# Mutating a minibinder against Brachybacterium ribonuclease D

The surface this binder covered on ribonuclease D from Brachybacterium was a patchwork of helices, loops and short strands, rich in lysine and arginine, with a small cluster of leucine and phenylalanine. The binder was a helical protein of 84 residues. All structures and binding effects here were predicted by computer, and none should be taken as an experimental result.

Target sequence: MPIQILDDLTPELAQCIWETGICAVDTETSGLDWRTDRLEICQLFTPSTGPLIVRNRGARPPVLAAVLESRDVQSIYHFAPFDLRFLERYWGIRARRIGCTKTVSRIVNPDLSRGSHSLKPLVRRRLGIELDKGSVRTSDWGARALSSEQLDYAADDVRHLLPLHEQLIAELAEDRRNLYDAMCTYIPADAHREVLGIPDPLTH

Starting binder: MKITKKEAYDEIMDIAARIAEELGLTFKDVDENAEEVVKELMELFENFNNKTYEEAYRIMKEAAEKDPKGFARFVAEFDRKYER

This is the structural model for those sequences.
Amino acid sequence: MPIQILDDLTPELAQCIWETGICAVDTETSGLDWRTDRLEICQLFTPSTGPLIVRNRGARPPVLAAVLESRDVQSIYHFAPFDLRFLERYWGIRARRIGCTKTVSRIVNPDLSRGSHSLKPLVRRRLGIELDKGSVRTSDWGARALSSEQLDYAADDVRHLLPLHEQLIAELAEDRRNLYDAMCTYIPADAHREVLGIPDPLTH
Amino acid sequence: MKITKKEAYDEIMDIAARIAEELGLTFKDVDENAEEVVKELMELFENFNNKTYEEAYRIMKEAAEKDPKGFARFVAEFDRKYER
């Protein structure tokens, strides 16, 4: 499936995502701090659409927002709190149903080193696929035209999330699935709390 | 050739994962008295644009071989601060 570069989803692409009921999502940003750093792109993937790259041109993308805020679509992230904060800060998008490959990985293997739950090591260990993420130094995601290298790099961040998530979920016994499901309802609320500037009410 | 802090975080965590696999390190191996290693490797992150991937790998691996539990403490504190 060729990579599609968009300012917003088309109604046809949104329908494909709705029919699938699940999509992989990632973001590329200028840095780590949602308060000061810029959201540059949002990537999506389903088997029916292939990789989609939505660029931040300043305007809120209403079709993307409708998809991510739908109760009928689960969006899967690798460490959802990061992407959720950027999406809300810059586009006012509050994803409704989410999953998080990092969260489920930590529930499945709580004793692994924290680095071992990062996307590249997980995809390597779980799927046997080596992503070329640690050596790339071509990171101007705000460039007027994205290079083919940048497009392939950004698409690779979403291509494997759905099978990774499915494999990790399959390892959960029922009580840990219930825990994961509860975490997935909490994470969007907690990301929103942070965007509102409210200190974590569960800590001192 | 300048990378963002997001990309530097990704590179450091990939390096840490490979080192953890090579040395058999786990989350339970953290050394609470390893402030020197933590400080040294936090400085690596702040200056990451002055290093190649191979130089960063070598620095982190030497630190992990010298003080594996201090290395695990660095990874935990670094991730807590910058996680994505």

Each mutant was built on the current lead, the best design so far, and compared with it. Mutations always refer to the binder.

## Val3, Asn11, Tyr45

The first mutant put valine in place of Ile3, asparagine in place of Glu11 and tyrosine in place of Phe45. Ile3 had rested on target Arg137, Glu11 had formed a salt bridge with it, and Phe45 had grazed target Leu32. The mutations seemed inconsequential for predicted binding, and the lead stood. Valine kept the packing while asparagine lost the bridge, suggesting that this bridge was dispensable.

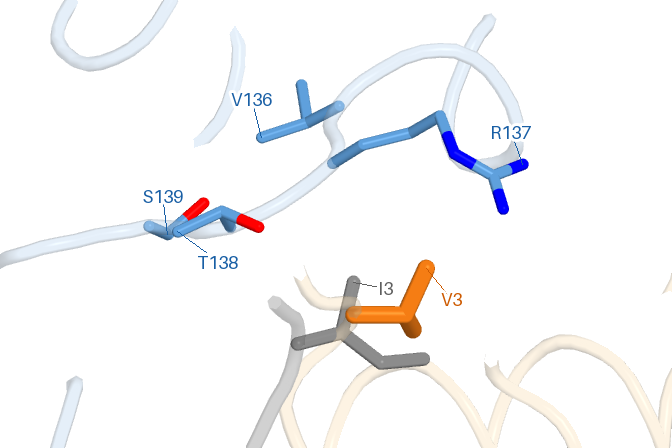
Valine in place of Ile3 near target Arg137, with the old side chain gray, the new one orange and target residues blue. Throughout, dashed lines are the polar contacts of just the one model drawn; the text follows the consensus of the predictions, so the two can differ.

## Phe3, His53, Arg82

Next came phenylalanine in place of Ile3, histidine in place of Tyr53 and arginine in place of Tyr82. Ile3 and Tyr53 had bordered target Arg137, while Tyr82 had leaned on target Leu32. The modelled binder became far weaker, with no reliable placement. A charge may have suited the greasy leucine poorly.

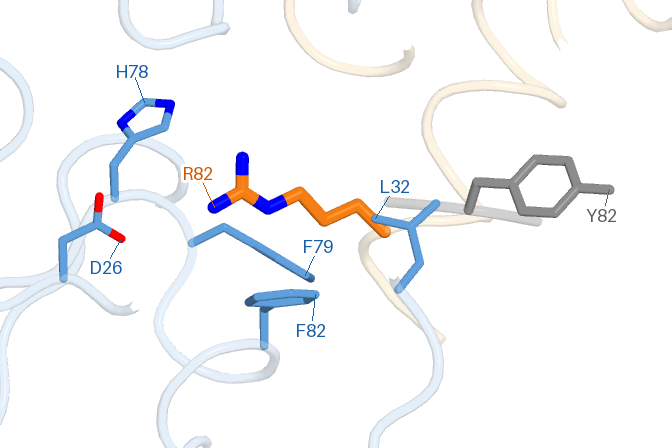
Arginine in place of Tyr82, near target Leu32 and Phe82.

## Glu25, Asp53, Ser79

This mutant carried glutamate in place of Leu25, aspartate in place of Tyr53 and serine in place of Asp79. The first two positions had hardly met the target, but Asp79, in the fourth helix, had bridged target Arg106 and Arg114. The changes made the binder less sticky in the prediction, its position uncertain. Neutral serine presumably could not replace those bridges.

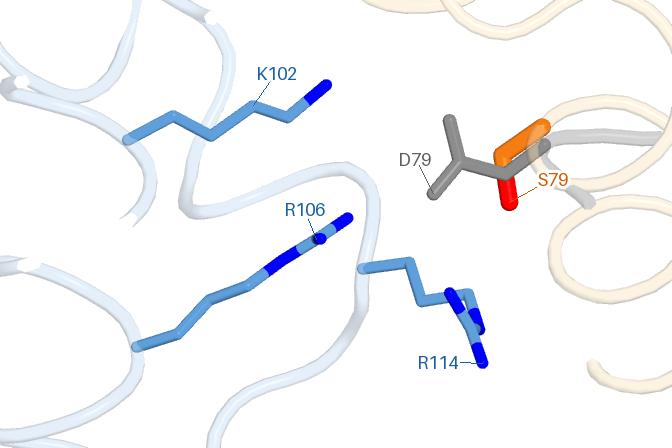
Serine in place of Asp79, near target Arg106 and Arg114.

## Ile17, Met25, Met48, Tyr83

Isoleucine went in place of Ala17, methionine in place of both Leu25 and Phe48, and tyrosine in place of Glu83. Ala17 had nestled against target Gly115 and Pro121, and Glu83 had paired with target Lys102, Arg106 and Arg114. Predicted association weakened sharply, leaving no trustworthy complex. Crowding at 17 or lost charge at 83 could explain it.

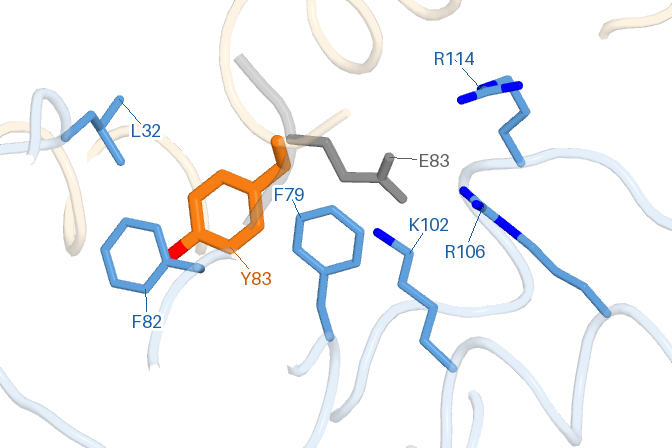
Tyrosine in place of Glu83, near target Lys102, Arg106 and Arg114.

## Gln9, Asn21, Arg79

Here glutamine stood in place of Tyr9, asparagine in place of Glu21 and arginine in place of Asp79. Tyr9 had hydrogen-bonded to target Lys102, and both acids had paired with target arginines. The mutant was predicted to engage far less strongly than the current lead and found no convincing fit. Arg79 probably faced repulsion from those arginines.

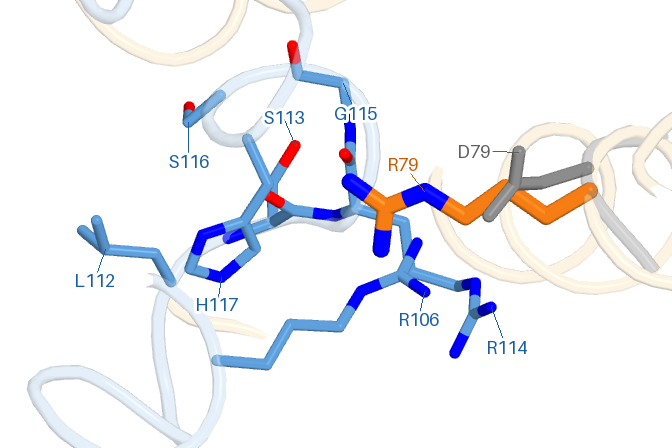
Arginine in place of Asp79, overlaid on the earlier pose near target Arg106 and Arg114.

## Pro7, Met21, Gln84

The mutations were proline in place of Glu7, methionine in place of Glu21 and glutamine in place of Arg84. Glu7 had hydrogen-bonded to target Ser139 and Trp141, while Glu21 and Arg84 had bridged target Arg124 and Asp26, respectively. The combination appeared highly unfavorable to modelled binding, with no dependable pose. Proline may have distorted the first helix.

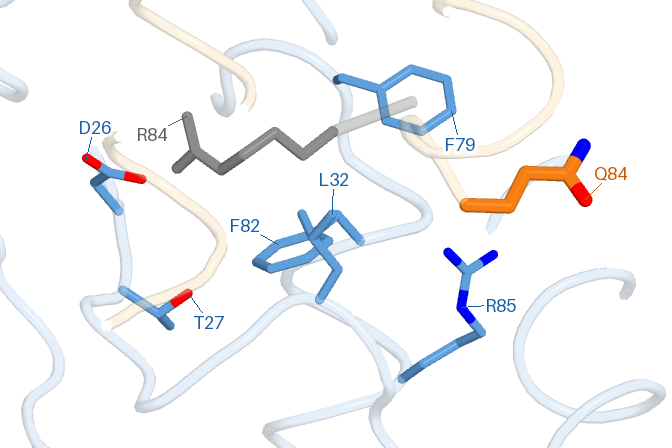
Glutamine in place of Arg84, overlaid on the earlier pose near target Asp26, Leu32 and Phe82.

## Met10, Gln53, Gln82

Methionine went in place of Asp10, which had no steady partner, and glutamine in place of both Tyr53 and Tyr82. The predicted binder became much weaker and could not be placed reliably. Losing Tyr82's ring against target Leu32 was again a plausible cause, though Tyr53 had also changed both times.

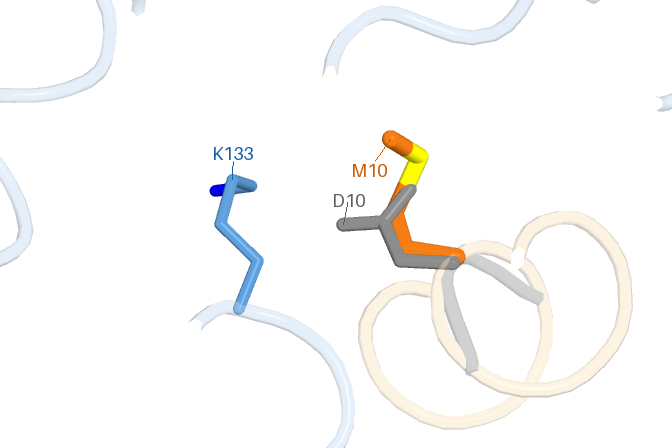
Methionine in place of Asp10, overlaid on the earlier pose near target Lys133.

## Tyr18, Met20, Leu48, Phe79

This mutant had tyrosine in place of Arg18, methionine in place of Ala20, leucine in place of Phe48 and phenylalanine in place of Asp79. Arg18 had bridged target Glu130, and Asp79 the target's arginines. The set rendered the binder far less sticky in the model, with no credible arrangement. Both lost charges may have mattered.

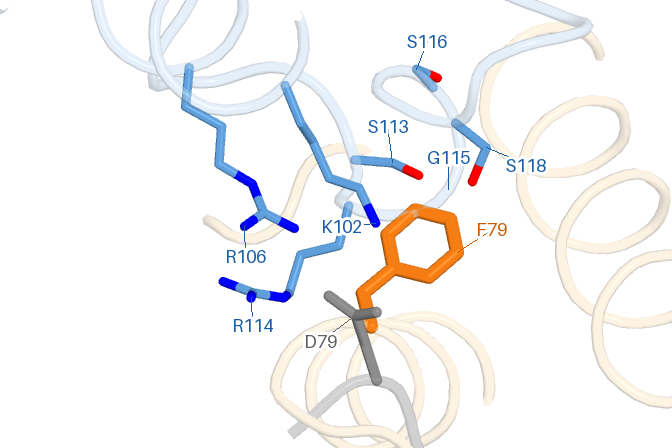
Phenylalanine in place of Asp79, overlaid on the earlier pose near target Arg106 and Arg114.

## Ser4, Arg6, Glu80

Serine went in place of Thr4, arginine in place of Lys6 and glutamate in place of Arg80. Thr4 had touched target Ser30, Arg80 had lacked a steady partner, and Lys6, in the first helix, had bonded to target Glu28 and the Thr27 backbone. Predicted association strengthened greatly, and this mutant became the current lead.

Arg6 kept both bonds and added a hydrogen bond to target Thr29, as its broad guanidinium group allows. Ser4 lost its contact, and Glu80 brushed target Arg114, perhaps easing repulsion. No mutation could be credited alone.

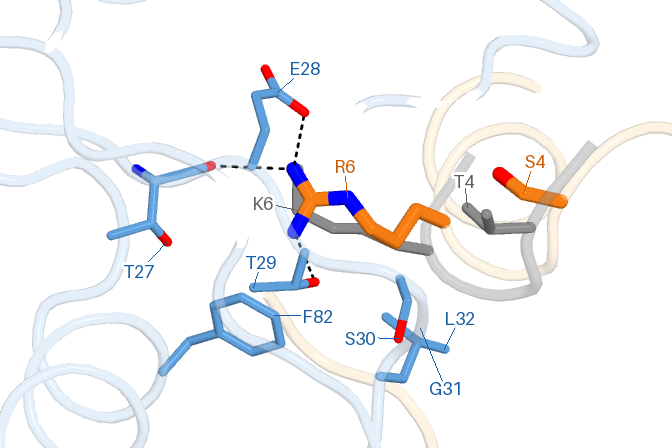
Arginine in place of Lys6 and serine in place of Thr4, beside target Thr27 through Leu32.

## His7, Val20, Gln83

Next were histidine in place of Glu7, valine in place of Ala20 and glutamine in place of Glu83. Only Glu83 had made firm contacts, including its salt bridges. The mutant engaged far less strongly in the prediction. His7 gained a hydrogen bond to target Tyr153, but Gln83 lost every bridge despite its similar shape, pointing to charge.

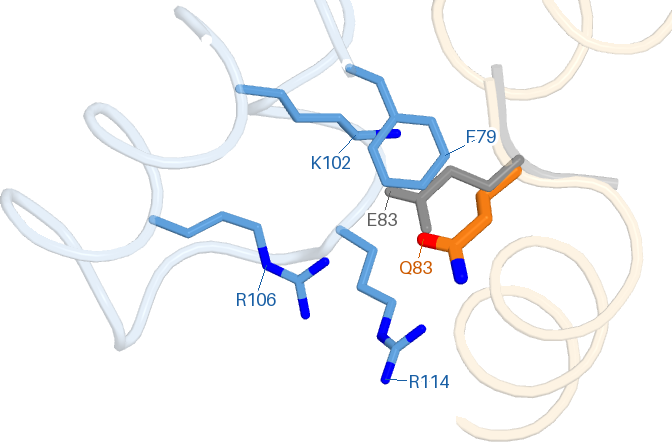
Glutamine in place of Glu83, near target Lys102, Arg106 and Arg114.

## Asp21, Asp27, Pro51, Gly56

Aspartate went in place of both Glu21 and Phe27, proline in place of Lys51 and glycine in place of Ala56, which had no steady contact. Glu21 had bridged target Arg124 and Arg125; the backbones of loop residues Phe27 and Lys51 had bonded to target Asp111 and Arg137, respectively. The set appeared favorable to predicted binding and became the current lead.

Both backbone bonds survived, while Asp21 kept only the Arg125 bridge. Asp27 lay against target Arg114, where negative charge may have helped, but the contacts did not clearly explain the gain.

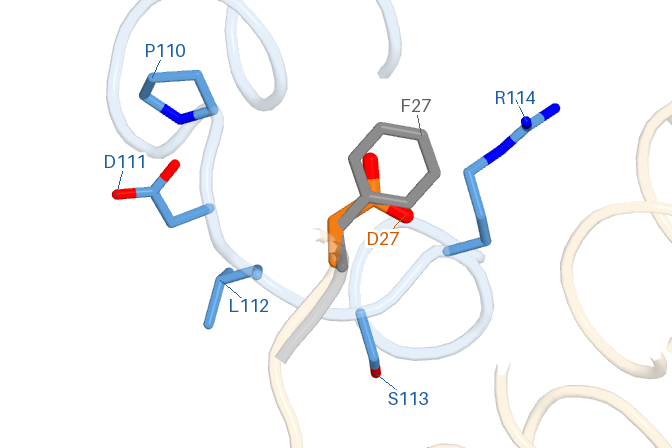
Aspartate in place of Phe27, near target Asp111 and Arg114.

## Glu5, Asp11, Trp48

This mutant put glutamate in place of Lys5, aspartate in place of Glu11 and tryptophan in place of Phe48. Lys5 and Phe48 had rested on target Leu32, and Glu11 had bridged target Arg137. The modelled binder became neither tighter nor weaker, so the lead stayed. Glu5 and Asp11 preserved those contacts; the one Trp48 lost was apparently minor.

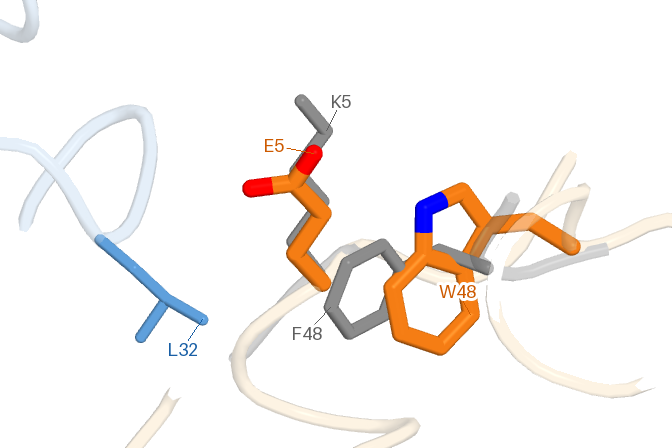
Glutamate in place of Lys5 and tryptophan in place of Phe48, near target Leu32.

## Leu13, Lys18, Glu28, Glu79

Leucine went in place of Met13, lysine in place of Arg18, and glutamate in place of both Lys28 and Asp79. Met13 had covered target Gly115, while Arg18 and Lys28 had bridged target Glu130 and Asp111, respectively. The changes left the binder less sticky by prediction. Glu79 kept aspartate's bridges, but Lys18 lost its own and binder Glu28 faced a like charge, both likely costs.

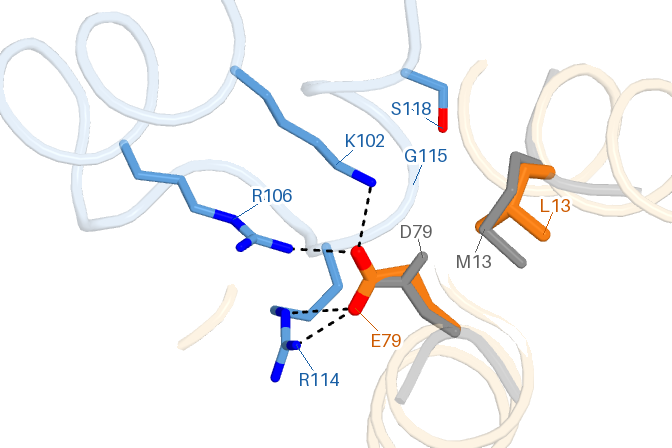
Glutamate in place of Asp79 and leucine in place of Met13, near target Arg106, Arg114 and Gly115.

## Tyr3, Trp27, Tyr76, Gln79

Tyrosine stood in place of both Ile3 and Ala76, tryptophan in place of Asp27 and glutamine in place of Asp79. Ile3 had touched target Arg137, and the other three had bordered target Arg114. Computed association weakened greatly. Trp27 added hydrogen bonds and Tyr76 added packing, but Gln79 traded salt bridges for hydrogen bonds, probably a poor exchange.

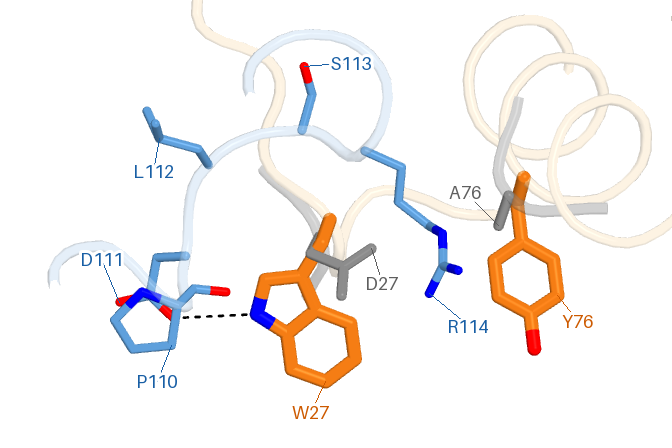
Tryptophan in place of Asp27 and tyrosine in place of Ala76, near target Asp111 and Arg114.

## Phe3, Glu17, Tyr83

Phenylalanine went in place of Ile3, glutamate in place of Ala17 and tyrosine in place of Glu83. Ile3 had lain on target Arg137, Ala17 on target Ser116 and Pro121, and Glu83 had bridged target Lys102 and Arg106. Predicted engagement fell far below the current lead's, without a reliable pose. Added bulk and lost charge were again suspects.

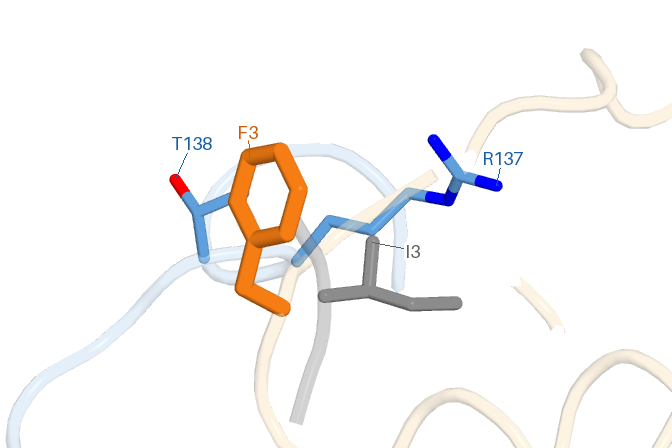
Phenylalanine in place of Ile3, overlaid on the earlier pose near target Arg137 and Thr138.

## Glu9, Phe27, Ser83, Tyr84

This mutant combined glutamate in place of Tyr9, phenylalanine in place of Asp27, serine in place of Glu83 and tyrosine in place of Arg84. Asp27 had met target Asp111, and the others had all bonded to target Lys102. The set looked strongly unfavorable to predicted binding, leaving the placement unresolved. The network around that lysine may have unravelled.

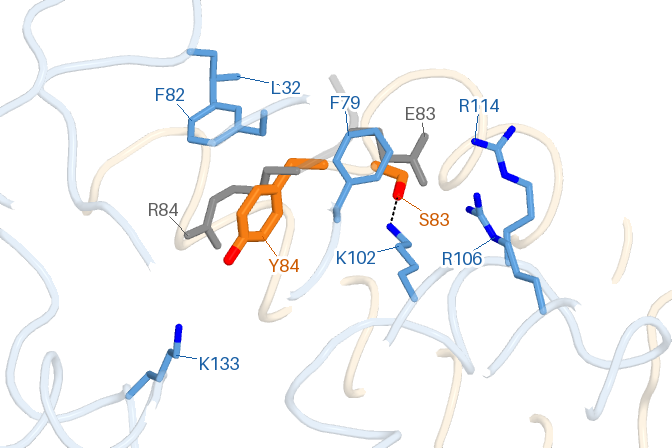
Tyrosine in place of Arg84 and serine in place of Glu83, near target Phe82 and Lys102.

## Pro13, Leu17, Glu79, His84

Proline went in place of Met13, leucine in place of Ala17, glutamate in place of Asp79 and histidine in place of Arg84. Met13 and Ala17 had packed around target Gly115 and Ser116, and Arg84 on target Leu32 and Phe82. The modelled binder became far weaker, with no convincing complex. A mid-helix proline probably disturbed the fold.

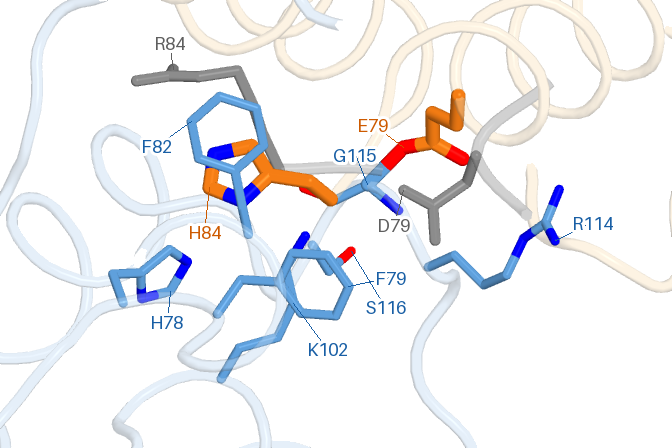
Histidine in place of Arg84 and glutamate in place of Asp79, near target Phe82, Lys102 and Arg114.

## Ile6, Tyr11, Phe53, Glu79

Isoleucine stood in place of Arg6, tyrosine in place of Glu11, phenylalanine in place of Tyr53 and glutamate in place of Asp79. Arg6 had bonded to target Thr27, Glu28 and Thr29, and Glu11 had bridged target Arg137. The mutations made the binder less sticky in the model. Glu79 kept its bridges and Tyr11 lost contact, while Ile6 retained only packing on target Gly31 and Leu32, plausibly the larger loss.

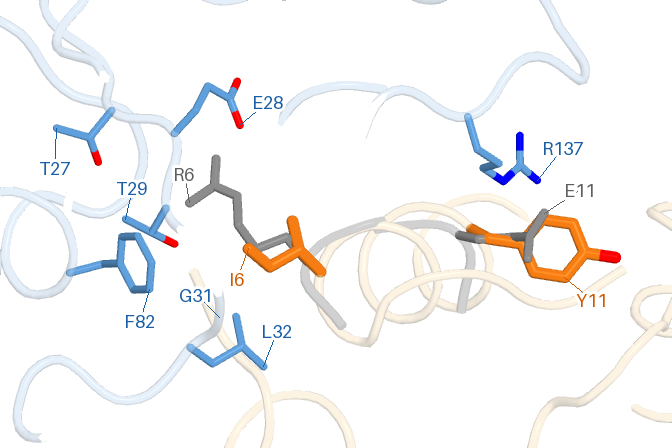
Isoleucine in place of Arg6 and tyrosine in place of Glu11, near target Glu28, Leu32 and Arg137.

## What this target wanted

The best design carried Ser4, Arg6, Asp21, Asp27, Pro51, Gly56 and Glu80. It was predicted to bind far better than the start, with a confidently modelled interface.

Final binder: MKISKREAYDEIMDIAARIADELGLTDKDVDENAEEVVKELMELFENFNNPTYEEGYRIMKEAAEKDPKGFARFVAEFDEKYER

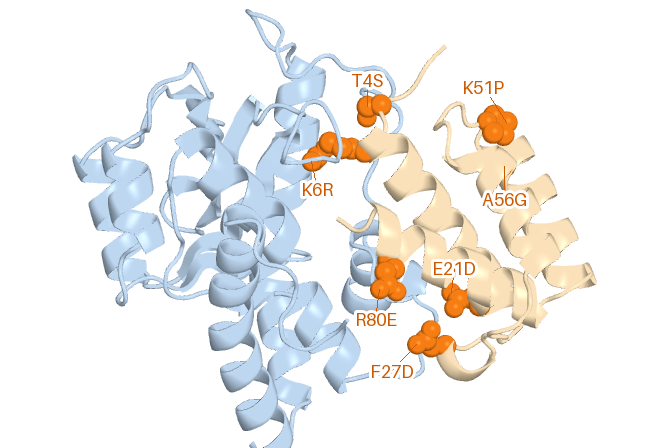
The final complex, with the target pale blue, the binder pale orange and side chains differing from the start as orange spheres.

Mutations always came in groups, so each preference is an inference. The predictions favored arginine at binder position 6, reaching target Thr27 through Thr29, and acids facing the basic surface: Asp79 and Glu83 at target Lys102 and Arg106, Asp21 at target Arg125, and Asp27 beside target Arg114. Asp14, never mutated, bridged target Lys120 and Arg124. They also favored keeping Ala17 small, Tyr9 bonded to target Lys102, Tyr82 and Arg84 against target Leu32, and Arg18 and Lys28 opposite target acids.

The predictions disfavored mutants that removed the charge at 79 or 83, enlarged position 17, put an aromatic ring at 3 or placed proline in the first helix. Even glutamate at 79 appeared only in mutants predicted to bind more weakly.